Mutational analysis of an antibody Fv against a cold shock protein

The site on this cold shock protein from Bacillota poses a mixed chemical problem: exposed aromatic rings on its β-strands lie among both acidic and basic side chains. A binder must cover a nonpolar surface while accommodating charges of either sign. Here the binder is an antibody Fv.

Target sequence: MTQGTVKWFNADKGFGFIEIEGGDDVFVHFSAIQGEGFKSLEEGQKVTFDIEQGQRGAQAANVHKA

Starting design: VH: QVQLVQSGAEVKKPGASVKVSCKASGYTFIEHVHNWMRQAPGQGLEWMGWIVSIIDEIKYADKFQGRVTFTLDTSISTAYMELSRLRSDDTAVYYCAREAESDTNPFDYWGQGTLVTVSS VL: DVVMTQSPLSLPVTLGQPASISCRSSQSLLNGNGYNRLHWYLQKPGQSPQLLIYKGSERFSGVPDRFSGSGSGTDFTLKISRVEAEDVGVYYCMQANADGATFGQGTKLEIK

Modelled complex:
């Protein structure tokens, strides 16, 4: 369980990046966002998530708006 | 300093393929979407597609579907566009561009362009 | 499919005079967060396109304040308050969405 802040999120393409303290930015796809409602994020949004390692870098999973 | 440097001009015969490279520097390559455009002599800009570097997700414009292939070499921060079965009307300057870190997708930096001439 | 229509296609202007370019979209470009997915580019002779205005009205870094953008949804305008010789080139509007990007036909600005 990692905490981070949304760096940017492109609502039209449905992806962006989350910044974390002391680490590289983490890619987030809208399909990883949990909860009810429109699956989108905003710059500055606080989130909690799991980090999965893909072949090209870290990706967020189980993303919850905090 | 953000920079996109493309491979040099190419002269090809009809039916051949061309592969244009786009080497990025000054930013974290995999965090940006990269787009390809072309411009025939005296004509407007035409979007060819995009590639999301980190997950290798690709969208091709319908006109080019089946003839164009986008690839990446993330170890050298380079995007490639390959266009096959070239015709004389594929003569154009081909551009790569990155998308800004933005929620609305402007193309903030472009390569210098690569002239591809298709002639018999 | 989104269709982008620019007018005029040719724009001769006297130095120091204002210029105005229209861009219309067949679909609203307002996204779910209230931002317009409309951007303006200038391609100077012999150069690559360069970003001028994004989100319909936001000036990109280093762009002189004589350039301004306005409009929302389907109708957008780029204005140059006083045209300078370095403003010569072709202006493009562009929309971007999940399915890709579409450019207008271009407006060629020339000094009379």
């Amino acid at each position: 369980m990692t905490q981070g802040t949304v760096k940017w999120f492109n609502a039209d393409k449905g992806f962006g990046f989350i910044e974390i303290e002391g680490g590289d930015d983490v890619f987030v796809h809208f399909s990883a966002i949990q909860g009810e409602g429109f699956k989108s994020l905003e710059e500055g949004q606080k989130v909690t998530f799991d980090i999965e390692q893909g072949q090209r870098g870290a990706q967020a999973a189980n993303v919850h708006k905090a | 300093q953000v920079q996109l440097v493309q491979s040099g001009a190419e002269v090809k015969k009809p039916g051949a393929s061309v592969k244009v490279s786009c080497k990025a520097s000054g930013y974290t390559f995999i965090e940006h979407v990269h787009n390809w455009m072309r411009q025939a002599p005296g004509q407007g800009l035409e979007w060819m597609g995009w590639i999301v570097s980190i997950i290798d997700e690709i969208k091709y414009a319908d006109k080019f579907q089946g003839r164009v292939t986008f690839t990446l070499d993330t170890s050298i921060s380079t995007a490639y566009m390959e266009l096959s079965r070239l015709r004389s009307d594929d003569t154009a300057v081909y551009y790569c561009a990155r998308e800004a870190e933005s929620d609305t997708n402007p193309f903030d930096y472009w390569g210098q362009g690569t002239l591809v001439t298709v002639s018999s | 499919d989104v269709v982008m229509t620019q007018s005029p296609l040719s724009l001769p202007v006297t130095l120091g005079q204002p210029a105005s370019i229209s861009c219309r979209s067949s679909q609203s470009l307002l996204n779910g967060n209230g931002y317009n997915r409309l951007h303006w580019y200038l391609q100077k002779p012999g150069q690559s396109p360069q970003l001028l205005i994004y989100k319909g009205s936001e000036r990109f870094s280093g762009v002189p304040d004589r350039f301004s953008g306005s409009g929302s949804g389907t109708d957008f305008t780029l204005k140059i308050s006083r045209v300078e010789a370095e403003d010569v080139g072709v202006y493009y509007c562009m929309q971007a969405n999940a399915d890709g990007a579409t450019f207008g036909q271009g407006t060629k600005l020339e000094i009379k």

Nothing here is measured in a laboratory; all structures and outcomes are computed predictions. Numbering is sequential along each chain and follows no antibody scheme. Binder residues are labelled heavy or light, and all others belong to the target.

In the starting model, heavy V33, V52, I54 and I55 cover the target's F15, F17 and F27, while heavy E31 lies against F17 and D25. Salt bridges join heavy E31 and E101 to K7, heavy E99 to K13, heavy D56 to R56, and light R37 to D12. Each mutant is made from and compared with the current lead, initially the starting design.

1. Once heavy N105G is introduced, the predicted interaction with the target persists essentially unaltered. The asparagine, in CDR-H3, hydrogen bonds to target N10, whereas glycine only grazes it. Heavy E31 also stops packing against target D25. The hydrogen bond appears dispensable, and the starting design remains the current lead.

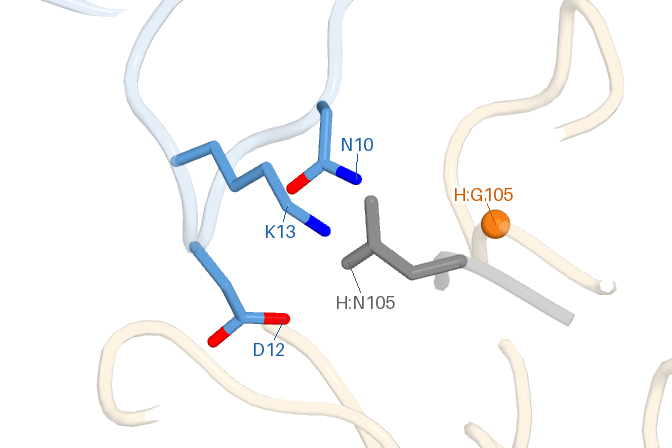
Heavy N105G near target N10, D12 and K13, with the old side chain in gray, the new one in orange and target residues in blue. Only one of the repeated predictions is pictured each time, with dashes for its possible hydrogen bonds; some don't hold up in repeat predictions, and the text doesn't count them.

2. With heavy V52G, D56F and N105D together, predicted binding stays about where it was. In CDR-H2, glycine gives up packing on target F15, and phenylalanine forfeits the salt bridge to R56. The new aspartate keeps the hydrogen bond to N10 and pairs with K13, but sits near acidic D12. Heavy V33 gains contact with K13, and heavy I55 with F15. Gains may offset losses, and the mutations are not kept.

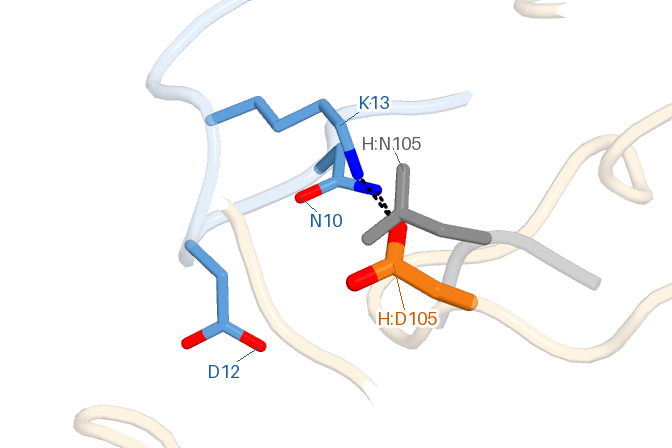
Heavy N105D with target N10, D12 and K13.

3. The heavy V33F change seems to hurt predicted binding. The valine, in CDR-H1, rests against target F15. The mutant cannot be placed reliably on the target, so its contacts are unknown. One plausible reading is that a phenyl ring is too large for the space valine fills. Valine is retained.

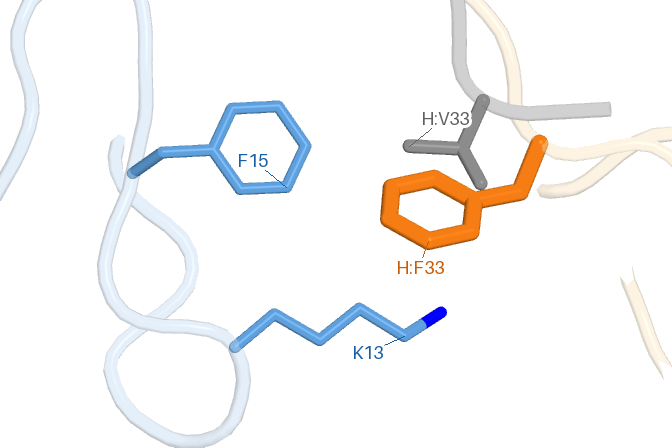
Heavy V33F with target K13 and F15.

4. Predicted affinity with heavy E31Y and light R37K shows a large improvement over the current lead. In CDR-H1, tyrosine keeps the contact with target F17 and gives up the salt bridge to K7, but it also removes a negative charge from beside D25. In CDR-L1, lysine preserves the salt bridge to D12, and light A98 takes over the packing there. Heavy D103 gains a hydrogen bond to the target's F9 backbone, though it comes near acidic E43. Relief of repulsion from D25 is a likely contributor, but neither mutation is tested alone. This mutant becomes the current lead.

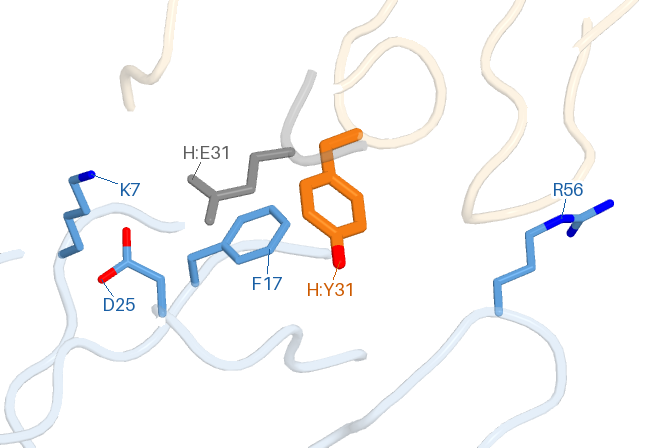
Heavy E31Y with target K7, F17, D25 and R56.

5. The computed outcome of heavy I55L with light Y35F is a less stable complex. Leucine in CDR-H2 touches target F15 and F27 as isoleucine does, and light position 35 has no lasting target contact with either ring. Heavy V52 gains packing on K13, while heavy D103 loses both its bond to the F9 backbone and its proximity to E43. These contacts do not clearly explain the decline, and both mutations are dropped.

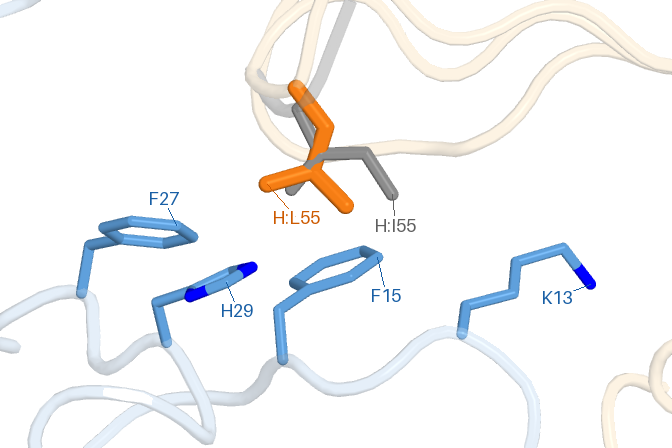
Heavy I55L with target K13, F15, F27 and H29.

6. The binder with heavy Y31E, light N97D and light D99Y is predicted to underperform the current lead. Glutamate still lies on target F17 but returns a negative charge to the vicinity of D25, without recovering the salt bridge to K7. The CDR-L3 positions make little or no target contact before or after. Heavy I54 loses R56, and heavy D103 loses its bond to F9. The result fits repulsion at heavy position 31, although the light mutations may contribute. The current lead stands.

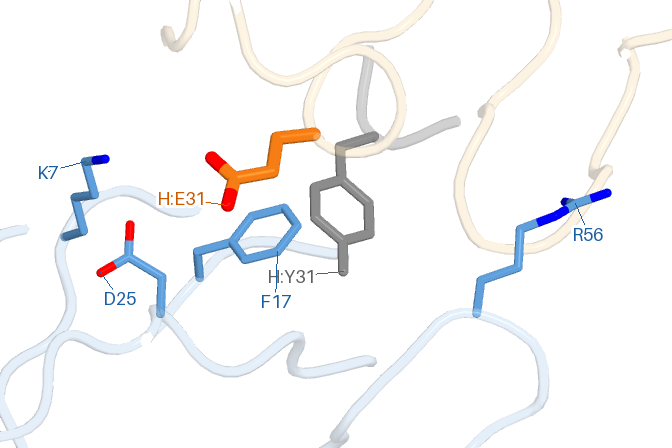
Heavy Y31E with target K7, F17, D25 and R56.

7. Once heavy E101I and N105T are introduced, the modelled interaction weakens sharply. The CDR-H3 glutamate pairs with target K7 and lies against W8. Isoleucine keeps W8, reaches F15 and makes a backbone hydrogen bond to N10, but cannot form a salt bridge, and threonine makes no stable contact. The binder shifts, separating heavy Y31 from F17, heavy V33 from F15 and heavy S53 from R56. The glutamate may help set the pose, though its role is not isolated. Neither mutation is kept.

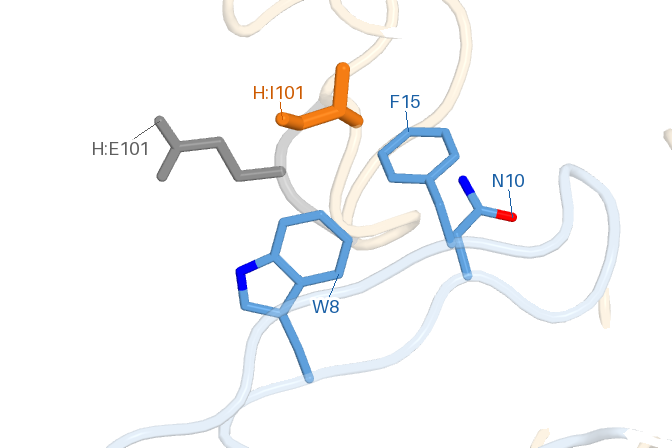
Heavy E101I with target W8, N10 and F15, the old binder superimposed on the new pose.

8. With heavy W50D, D103L and N105E, predicted binding goes down steeply. In CDR-H2, aspartate replaces tryptophan's packing on target K13 with a salt bridge. In CDR-H3, leucine loses the hydrogen bond to the F9 backbone, and glutamate exchanges the bond to N10 for a position near acidic D12. Heavy I54 also loses R56. Repulsion and lost contacts may together outweigh the new ion pair, and the mutant is set aside.

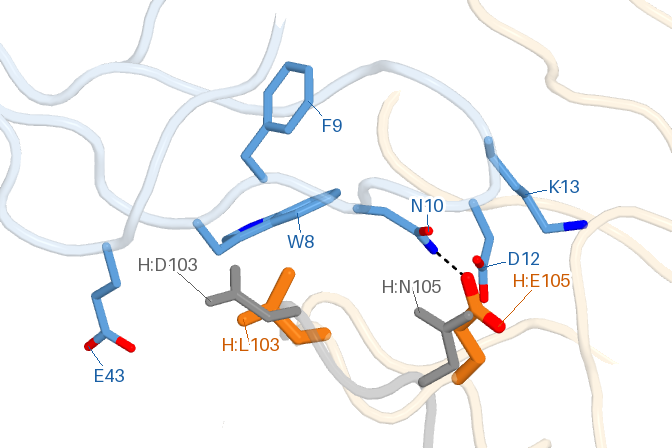
Heavy D103L and N105E with target W8, F9, N10, D12, K13 and E43.

9. The combination of heavy I55W, heavy D56V and light K37L seems to hurt computed binding. Tryptophan keeps target F27 but leaves F15 for H29 and Q59. Valine packs against R56 without pairing with its charge, and leucine only brushes D12, which also loses light A98. New packing elsewhere on W8, F15 and F27 apparently does not compensate. The lost salt bridges are a plausible cause, as is tryptophan's bulk. The current lead is unchanged.

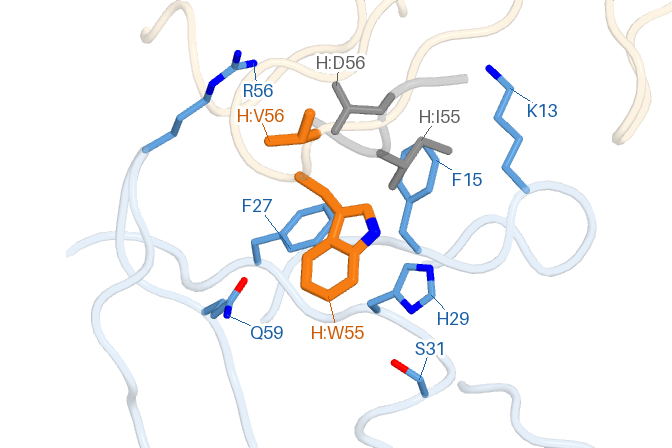
Heavy I55W and D56V with target residues including F15, F27, H29, R56 and Q59.

10. Predicted affinity with heavy Y31R, light G32R and light K37R improves over the current lead. Heavy R31 stays on target F17 and forms a salt bridge with D25, despite lying near basic K7. Light R32, in CDR-L1, reaches F38, which glycine does not engage, and the restored light R37 still pairs with D12. Heavy N105 gains a hydrogen bond to D12, while heavy E101 loses K7, heavy D103 loses F9 and heavy I54 loses R56. Arginine can both pair with acids and lie against rings, which may explain the gain, although no single mutation can be credited. This mutant becomes the current lead.

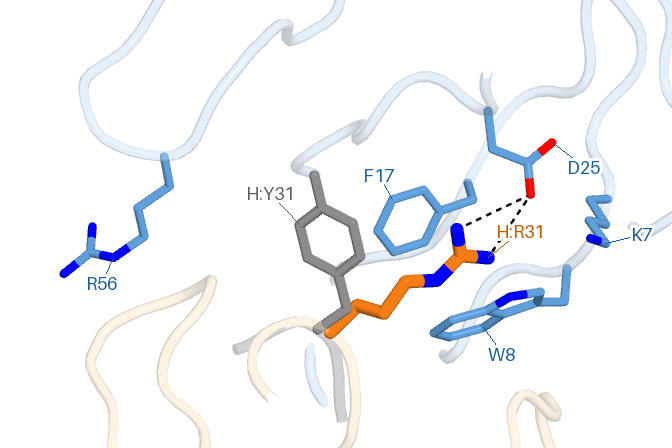
Heavy Y31R with target K7, W8, F17, D25 and R56.

11. The computed outcome of heavy I54W, S102Q and N105K is a complex of about the same stability. Tryptophan holds target F17 and F27 and trades F15 for R56 and G57. Glutamine settles against W8, whereas lysine abandons the hydrogen bonds to N10 and D12. Further packing forms on R56, but the light chain loses F38 and E42. Contacts seem merely redistributed, and the mutations are not adopted.

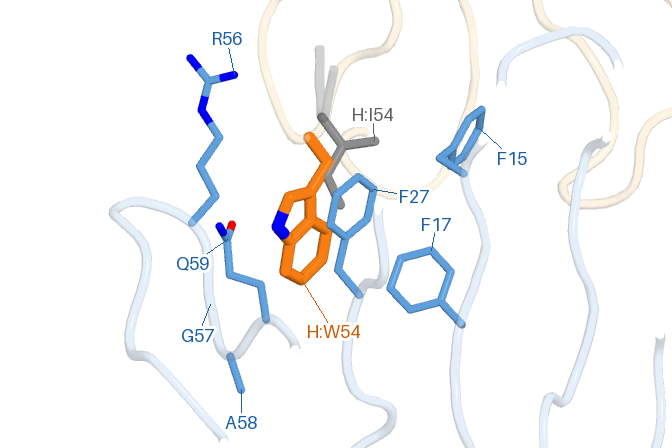
Heavy I54W with target residues including F15, F17, F27, R56 and G57.

12. The binder with heavy W50S and light R32I is expected to underperform the current lead. Serine does not reach target K13, where tryptophan packs. Isoleucine still touches F38 but lacks arginine's charge and flat guanidinium group. Heavy V33 also loses K13, and heavy I54 and I55 both leave F15, although heavy V52 gains it. Either mutation could be responsible, and neither is carried forward.

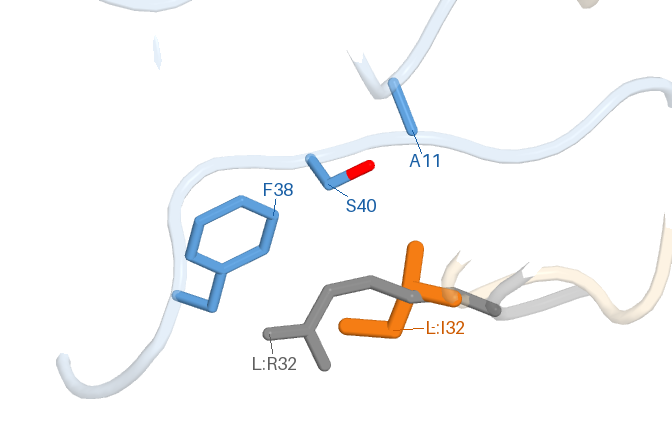
Light R32I with target A11, F38 and S40.

13. Once heavy P106E is introduced, the predicted interaction strengthens. Neither proline nor glutamate at this CDR-H3 position holds a target contact, but the neighbouring heavy N105 gains a hydrogen bond to target K13. The effect is therefore probably indirect: removing proline's backbone constraint may let the loop settle differently, or the added charge may act at a distance. This mutant becomes the current lead.

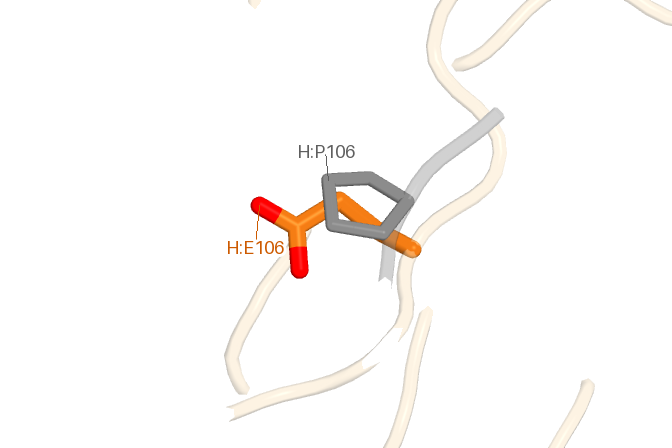
Heavy P106E, with no target residue near enough to be drawn.

14. With heavy W50Q, predicted binding stays about level. Glutamine only skims target K13, but heavy V52 now packs against that lysine, perhaps compensating. A large ring thus appears unnecessary here, so the declines of mutants 8 and 12 cannot simply be assigned to its loss. The current lead keeps tryptophan.

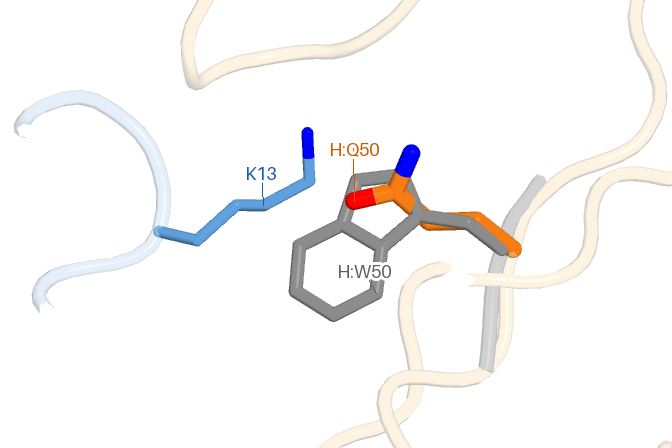
Heavy W50Q with target K13.

15. The heavy I55N change seems to do little to predicted binding. Isoleucine lies on target F15 and F27, whereas asparagine makes only glancing contact with F27, H29, Q55 and R56. Heavy I54 loses F15 and light N33 loses E42, but heavy I30, S53 and T74 all engage target R56, which may balance the losses. Isoleucine is retained.

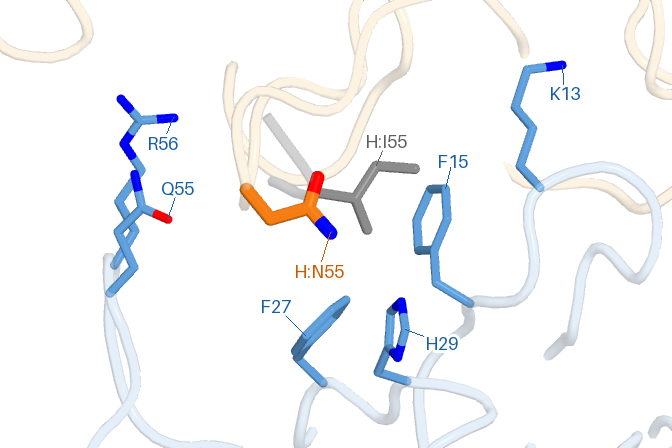
Heavy I55N with target K13, F15, F27, H29, Q55 and R56.

The best design overall is mutant 13, which differs from the start by heavy E31R, heavy P106E and light G32R. It is predicted to bind far better than the starting design, and its interface is modelled with confidence.

Final design: VH: QVQLVQSGAEVKKPGASVKVSCKASGYTFIRHVHNWMRQAPGQGLEWMGWIVSIIDEIKYADKFQGRVTFTLDTSISTAYMELSRLRSDDTAVYYCAREAESDTNEFDYWGQGTLVTVSS VL: DVVMTQSPLSLPVTLGQPASISCRSSQSLLNRNGYNRLHWYLQKPGQSPQLLIYKGSERFSGVPDRFSGSGSGTDFTLKISRVEAEDVGVYYCMQANADGATFGQGTKLEIK

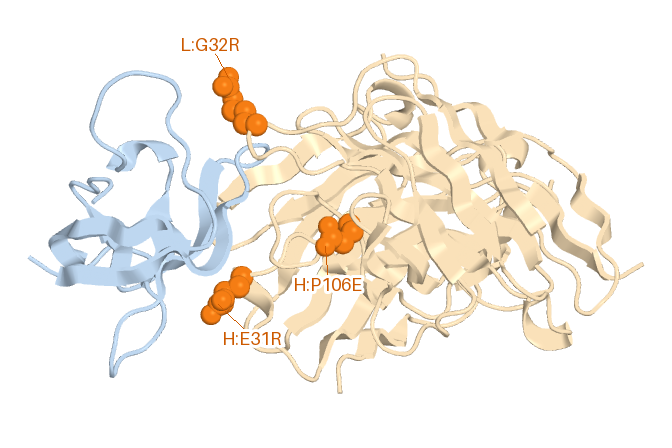
The final complex, with the target in pale blue, the binder in pale orange and side chains that differ from the start as orange spheres.

Against this target, the predictions favor a compact nonpolar centre with complementary charges around it. Aliphatic side chains at heavy 33, 52, 54 and 55 cover target F15, F17 and F27. At the rim, the best design places arginine at heavy 31 against F17 and D25, at light 32 against F38, and at light 37 against D12, where lysine also pairs. Heavy E99 pairs with K13, heavy E101 engages W8, and glutamate is preferred to proline at heavy 106. There is latitude for glutamine at heavy 50, asparagine at heavy 55 and glycine at heavy 105.

The predictions disfavor a bulky ring at heavy 33. On the weaker evidence of combined mutations, they also disfavor an acid beside target D25, a nonpolar replacement for heavy E101, and nonpolar residues in place of the charged partners of target D12 and R56.